User: The target is a putative pre-16S rRNA nuclease from a Planctomycetota bacterium.

Target sequence: MKGRVLAVDYGGRRTGLAVSDPLRIVASPLPPIDSRSLEETVAAVAAVVREREVRVVVVGMPYLPSGLEGEQCARVRLFLSSLREALPEGVAVESLDERFTTREAERLLRPTGRRRRELKEHIDSTAAVVLLRDYLGSGGVD

Starting nanobody, numbered sequentially: QVQLQESGGGLVQAGGSLRLSCAASGNSISNYDMGWYRQAPGKEREFVAAISSGGTTVYADSVKGRFTISRDNAKNTVYLQMNSLKPEDTAVYYCASLDGKYWGQGTQVTVSS

The two are predicted to dock like this:
Amino acid sequence: MKGRVLAVDYGGRRTGLAVSDPLRIVASPLPPIDSRSLEETVAAVAAVVREREVRVVVVGMPYLPSGLEGEQCARVRLFLSSLREALPEGVAVESLDERFTTREAERLLRPTGRRRRELKEHIDSTAAVVLLRDYLGSGGVD
Amino acid sequence: QVQLQESGGGLVQAGGSLRLSCAASGNSISNYDMGWYRQAPGKEREFVAAISSGGTTVYADSVKGRFTISRDNAKNTVYLQMNSLKPEDTAVYYCASLDGKYWGQGTQVTVSS
């Protein structure tokens, strides 16, 4: 009925990824994608969507503090356009404004001990985990 | 190192057309995602259109259907075809790489009513 959500933090040198369980309760980091082209990154994300049977992909939109769009938003728009073409119609693609991350989600990502080592291995996916938790906390249902 | 130079701006009446060119020199832009931005006097710079290295295009809502971005990698050039121009399109138009590293000097477009 629900299905997995994949969060994508696109725009940097590496693309961060996080995935939920099918009931959308837990957000877990995935290895980031280290790709130099839009097309390679879209293909890699589409492979994750297929392999994990993802139903919703959420992508962060990095608006400027003013609410205007800079160069990073343009890169995300290109990514969203290409991703929608690469995914079957049964997979929803949504964007989420990154200016409104919650303090509680950020506090939950202050790891100690073993969790610190696990997050360090996927450090470039930490923003994707925050994005996913924010999406899940807002009641994002398809 | 890449240097970007815009051309093709000018004065045109409302309803008219202009084609802007962004010629790159110093190195190939074939692997860059490229975009057009514009800035009217007293306003913040705003997004107009972008094209990926693979040819995917996106547009601001205000220009969708009237403007077309394209690229010719053999000429190391990006274009913006502007049709059905309105006075609201009056601005300095800038070409840029979307990684934020390279910006052109801008070309003035003035649309008279």
């Amino acid at each position: 009925m629900k299905g997995r959500v994949l969060a994508v933090d696109y725009g940097g040198r590496r693309t961060g990824l996080a995935v939920s369980d099918p009931l959308r309760i837990v957000a877990s980091p995935l290895p980031p994608i280290d790709s130099r082209s839009l097309e390679e990154t879209v293909a890699a994300v589409a492979a994750v969507v297929r392999e994990r049977e993802v139903r919703v992909v959420v992508v962060g939109m990095p608006y400027l503090p003013s609410g205007l769009e800079g160069e990073q938003c343009a890169r995300v728009r290109l990514f969203l356009s290409s991703l929608r073409e690469a995914l079957p119609e049964g997979v929803a693609v949504e964007s989420l404004d990154e200016r409104f991350t919650t303090r509680e989600a950020e506090r939950l990502l202050r790891p100690t001990g073993r969790r610190r080592r696990e997050l360090k291995e996927h450090i470039d996916s930490t923003a994707a985990v925050v994005l996913l938790r924010d999406y899940l906390g807002s009641g994002g249902v398809d | 190192q890449v240097q970007l130079q815009e051309s093709g701006g000018g004065l045109v009446q409302a309803g008219g057309s202009l084609r802007l060119s962004c010629a790159a020199s110093g190195n190939s832009i074939s692997n860059y995602d490229m975009g057009w931005y514009r800035q009217a006097p007293g306003k913040e710079r705003e997004f107009v259109a972008a094209i990926s290295s693979g040819g995917t295009t996106v547009y601001a809502d205000s220009v969708k259907g009237r403007f077309t971005i394209s690229r010719d990698n053999a000429k190391n050039t990006v274009y913006l075809q502007m049709n059905s121009l309105k006075p609201e399109d009056t601005a300095v138009y800038y070409c840029a790489s979307l990684d934020g590293k390279y910006w052109g000097q801008g070309t003035q477009v003035t649309v008279s009513s």

Model: All structures and binding effects discussed here are computed predictions, not laboratory measurements.

User: The binder's Ser53, in CDR2, only grazes target Glu39. Does Ser53 to Arg leave binding intact?

Model: Yes, predicted binding is essentially untouched, and the starting design remains the baseline. The arginine merely brushes target Arg36, while contacts gained elsewhere may offset a lost hydrogen bond to Glu39.

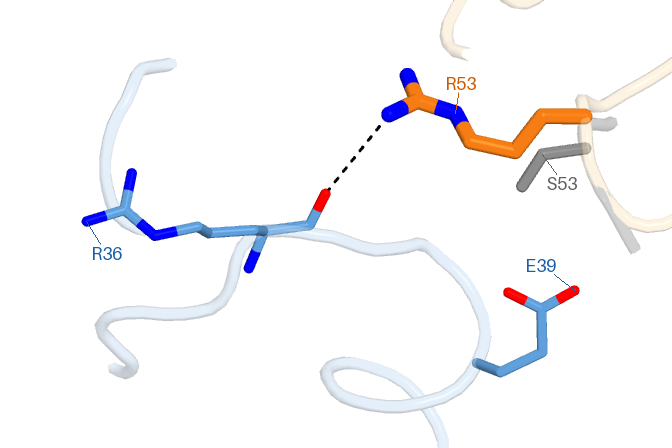
Ser53 to Arg near target Arg36 and Glu39, with the old side chain gray, the new orange and target residues blue. In every panel, a dashed line is a polar contact in that particular model; a bond that most other predictions lack is treated as absent in the text.

User: Binder Asp33 in CDR1 rests against target Leu78, which Ile51 in CDR2 skims. Would Asp33 to Lys with Ile51 to Gln hurt binding?

Model: Yes, it's predicted to hurt badly. No reliable pose emerges, and this mutant cannot separate the two replacements.

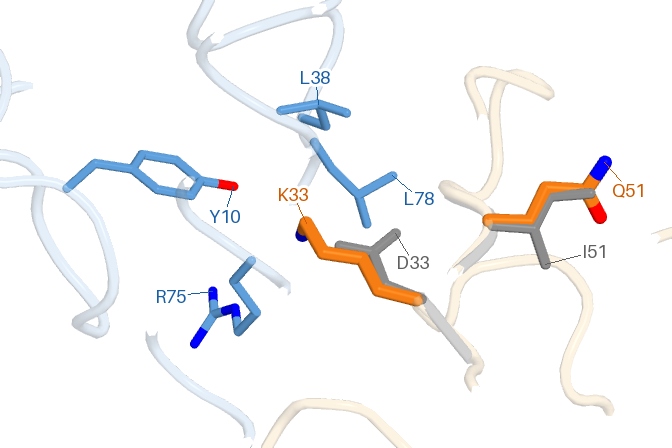
Asp33 to Lys and Ile51 to Gln, overlaid on the baseline pose near target Arg75 and Leu78.

User: Ser52 in CDR2 also lies against target Leu78. How would Ser52 to Tyr change engagement?

Model: It should weaken it sharply. The model cannot place this mutant with confidence, perhaps because the ring needs more room than serine leaves.

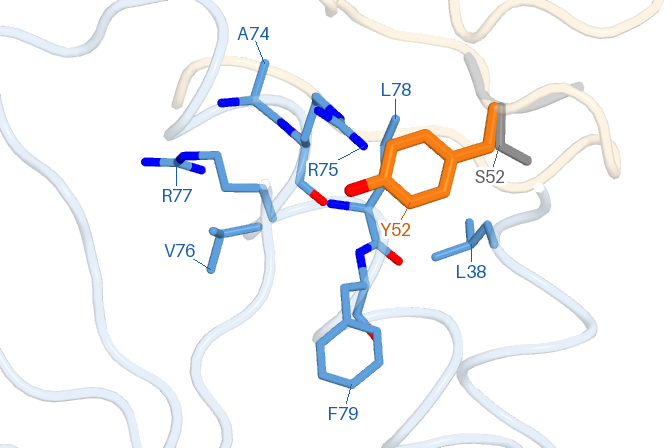
Ser52 to Tyr, overlaid on the baseline pose near target Leu38 and Leu78.

User: The backbone of Gly54 in CDR2 hydrogen-bonds to target Glu39. Does Gly54 to Arg preserve binding?

Model: Yes, and predicted binding improves, making this the baseline. Arg54 lies against Glu39 and forms a salt bridge, a likely source of the gain. The pose also shifts: binder Arg45 pairs with target Glu71, while binder Thr56 loses its hydrogen bond to target Ser82.

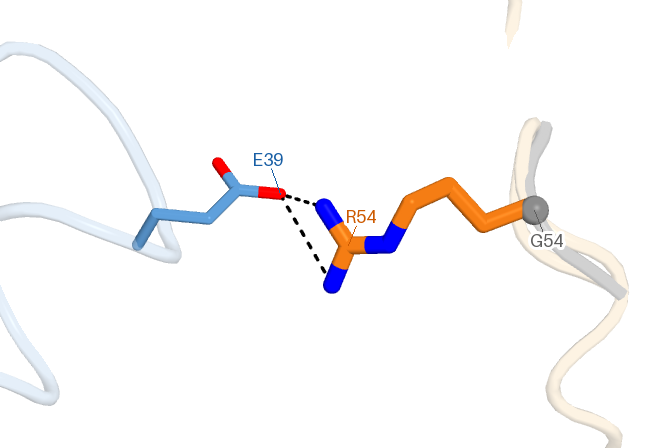
Gly54 to Arg beside target Glu39, with the old binder overlaid on the new pose.

User: Leu98 in CDR3 now touches target Ala74 and Leu78. Would Leu98 to Val hurt how the binder sticks?

Model: No, it's predicted to help, and Val98 joins the baseline. It keeps both contacts and adds packing and a backbone hydrogen bond with target Arg75. The shorter hydrophobic side chain may let the loop settle closer to the helix.

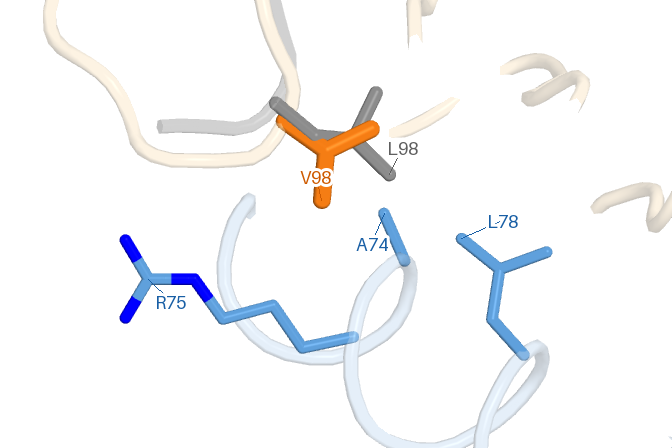
Leu98 to Val beside target Ala74, Arg75 and Leu78.

User: Val58 in CDR2 contacts target Arg77 and Leu78, and the backbone of Asp99 in CDR3 hydrogen-bonds to target Arg75. How would Val58 to Phe with Asp99 to Ala affect engagement?

Model: Modelled engagement falls steeply, with no dependable pose. Phenylalanine may crowd the helix, though losing the aspartate could also unsettle CDR3.

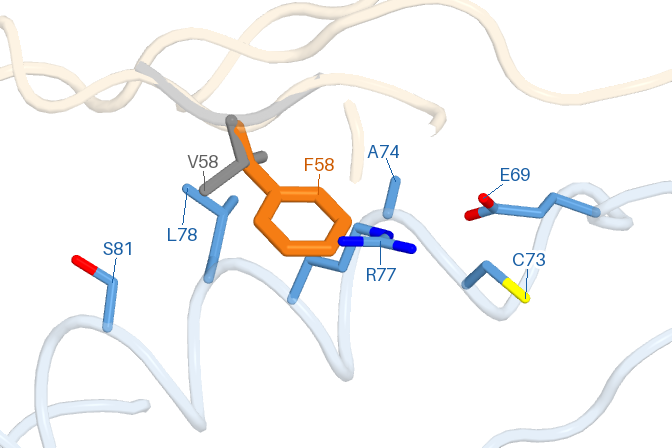
Val58 to Phe, overlaid on the baseline pose near target Arg77 and Leu78.

User: Does Asp33 to Lys alone, at the binder's contact with target Leu78, leave binding intact?

Model: No, it severely impairs predicted binding and leaves the pose uncertain. Lysine's length or opposite charge may be responsible, and this replacement could account for the earlier double mutant's result.

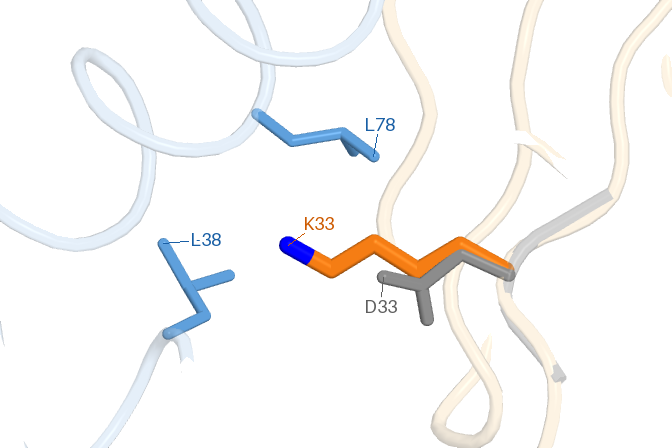
Asp33 to Lys, overlaid on the baseline pose near target Leu38 and Leu78.

User: Thr56 in CDR2 grazes target Leu78 and Ser81, while binder Val98 meets target Ala74, Arg75 and Leu78. Would Thr56 to Asn with Val98 to His hurt?

Model: Yes, the predicted loss is large, and no convincing pose appears. A bigger, polar histidine may fit valine's spot poorly, but neither replacement is isolated.

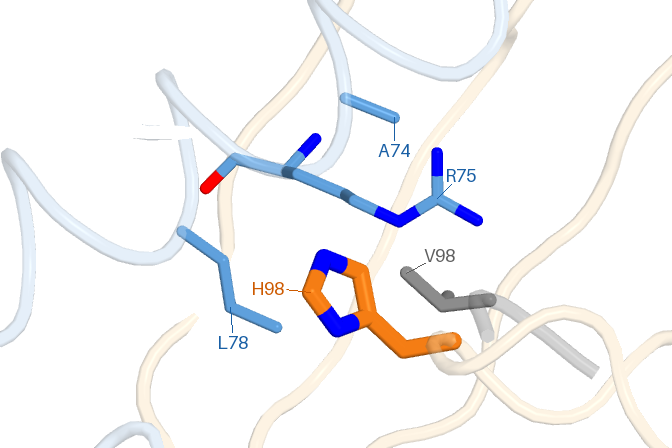
Val98 to His near target Ala74, Arg75 and Leu78.

User: How would the binder's Asp33 to Trp with Thr56 to His, both beside target Leu78, change engagement?

Model: It is expected to weaken greatly. There is no trustworthy pose to interpret, though two added rings might overcrowd that leucine.

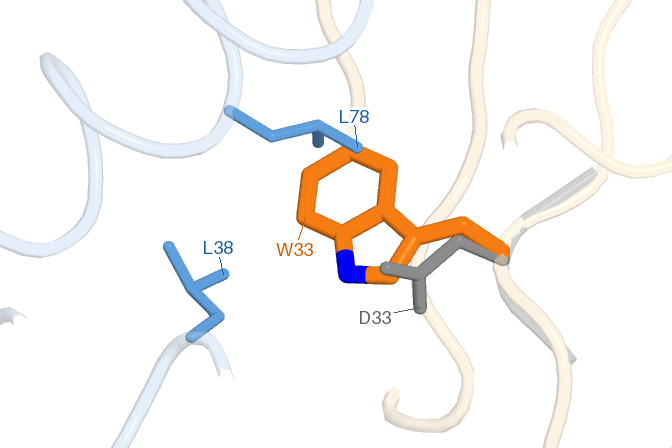
Asp33 to Trp, overlaid on the baseline pose near target Leu38 and Leu78.

User: Binder Val58 sits against target Arg77 and Leu78, and Gly100 in CDR3 hardly reaches target Arg75. Does binding survive Val58 to Ala with Gly100 to Lys?

Model: Yes, and it's predicted to improve, so both enter the baseline. Ala58 keeps valine's contacts, Lys100 lies against target Glu71, and binder Ala50 and Thr56 gain packing on the helix. Reduced bulk and complementary charge could each contribute.

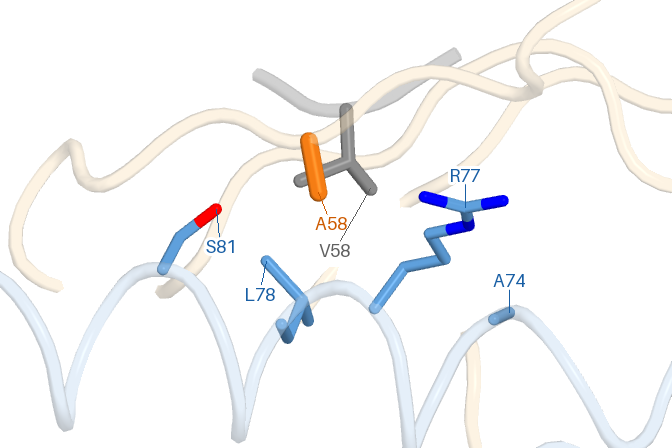
Val58 to Ala beside target Arg77 and Leu78.

User: Would Ala58 to Tyr, at that same contact with target Arg77 and Leu78, hurt binding?

Model: Yes, it's predicted to hurt a great deal, leaving no reliable pose. Together with the phenylalanine mutant, this suggests there is too little space for a ring.

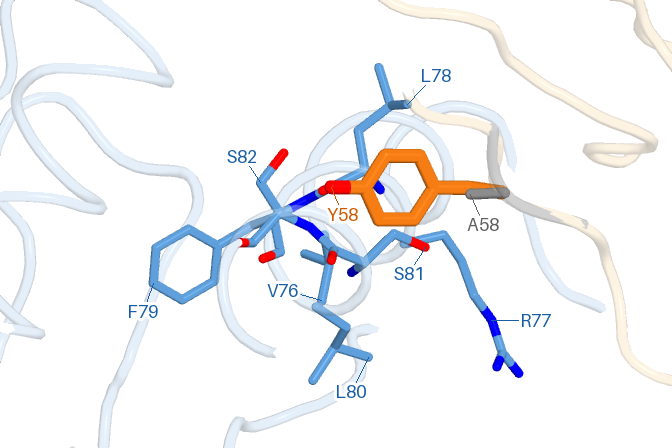
Ala58 to Tyr, overlaid on the baseline pose near target Arg77, Leu78 and Ser81.

User: Binder Ser52 touches target Leu78, and binder Arg54 pairs with target Glu39. How would Ser52 to Leu with Arg54 to Asn alter engagement?

Model: Computed engagement is far weaker, and the placement is uncertain. Asparagine cannot form the salt bridge, and leucine may be too bulky, as suspected for tyrosine. Either could explain the loss.

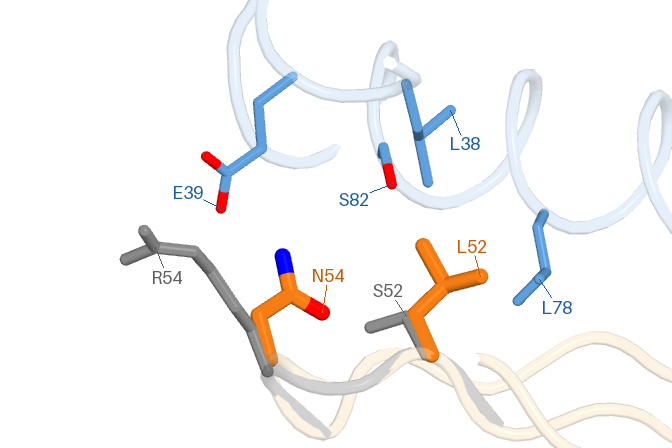
Ser52 to Leu and Arg54 to Asn, overlaid on the baseline pose near target Glu39 and Leu78.

User: Binder Thr56 now contacts target Ser81 and Glu85, hydrogen-bonding to the latter. Does Thr56 to Ile leave binding intact?

Model: Yes, the prediction is about the same, so the baseline keeps threonine. Isoleucine retains only the Ser81 contact, suggesting that the hydrogen bond is dispensable.

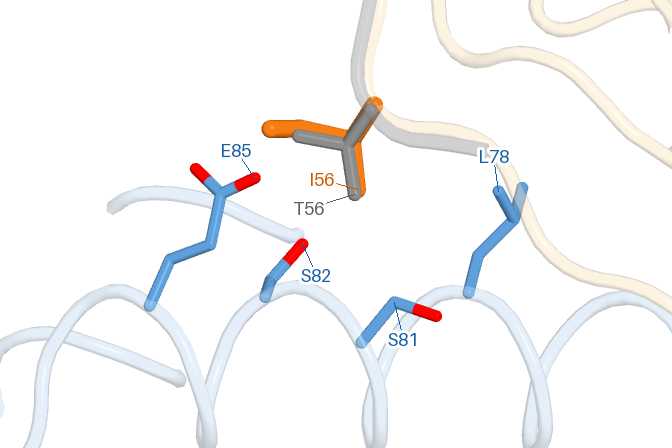
Thr56 to Ile near target Ser81 and Glu85.

User: The backbone of Thr57 in CDR2 hydrogen-bonds to target Ser81, and binder Lys100 touches target Glu71. Would Thr57 to Lys with Lys100 to Arg hurt?

Model: No, no real effect is predicted, and the baseline stands. Lys57 keeps the backbone bond, and Arg100 adds a salt bridge to Glu71, perhaps worth little because lysine already supplies positive charge.

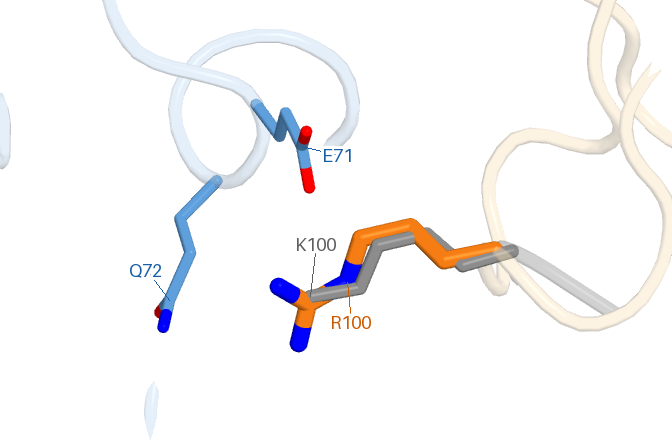
Lys100 to Arg near target Glu71 and Gln72.

User: Binder Thr56 meets target Ser81 and Glu85, and binder Val98 meets target Ala74 and Arg75. How would Thr56 to Asp with Val98 to Gly change engagement?

Model: Predicted engagement drops sharply, without a credible pose. Aspartate may repel Glu85, while glycine removes valine's packing surface, and their effects cannot be separated.

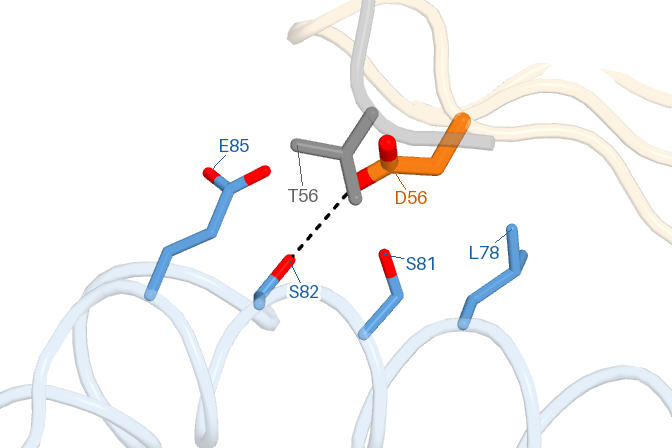
Thr56 to Asp near target Ser81 and Glu85.

User: At those same contacts, does Thr56 to Ser with Val98 to Pro preserve binding?

Model: No, modelled binding is much worse, and the pose is different. Ser56 grazes target Met1, while Pro98 rests on target Leu23 and Ile25, outside the earlier site. Proline may distort CDR3, although serine could contribute to the loss.

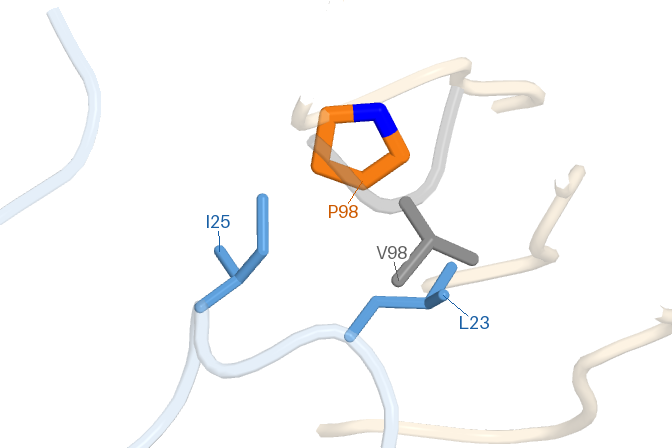
Val98 to Pro near target Leu23 and Ile25, with the old binder overlaid on the new pose.

User: Which design comes out best overall?

Model: The baseline carrying Gly54 to Arg, Val58 to Ala, Leu98 to Val and Gly100 to Lys. It has a confidently modelled interface and is predicted to bind far better than the start.

Its sequence: QVQLQESGGGLVQAGGSLRLSCAASGNSISNYDMGWYRQAPGKEREFVAAISSRGTTAYADSVKGRFTISRDNAKNTVYLQMNSLKPEDTAVYYCASVDKKYWGQGTQVTVSS

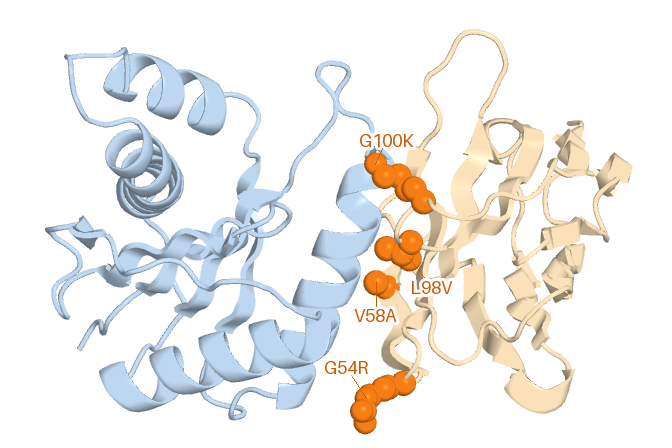
The final complex, with the target pale blue, the binder pale orange and the replaced side chains as orange spheres.

User: What does this target want from a binder?

Model: The predictions favor compact side chains against the target helix bearing Ala74, Arg75, Arg77 and Leu78. The binder covers it with Asp33, Ala50, Ser52, Ala58 and Val98, supported by framework Tyr37 and Phe47.

Around that patch, they favor positive charge facing glutamates: binder Arg54 at target Glu39, and binder Arg45 plus lysine or arginine at position 100 at target Glu71. Binder position 56 accepts threonine or isoleucine, and position 57 contributes through its backbone.

They disfavor lysine at binder position 33 and bulky rings at 52 and 58. Tryptophan at 33 and histidine, glycine or proline at 98 also look best avoided, though that evidence comes only from double mutants.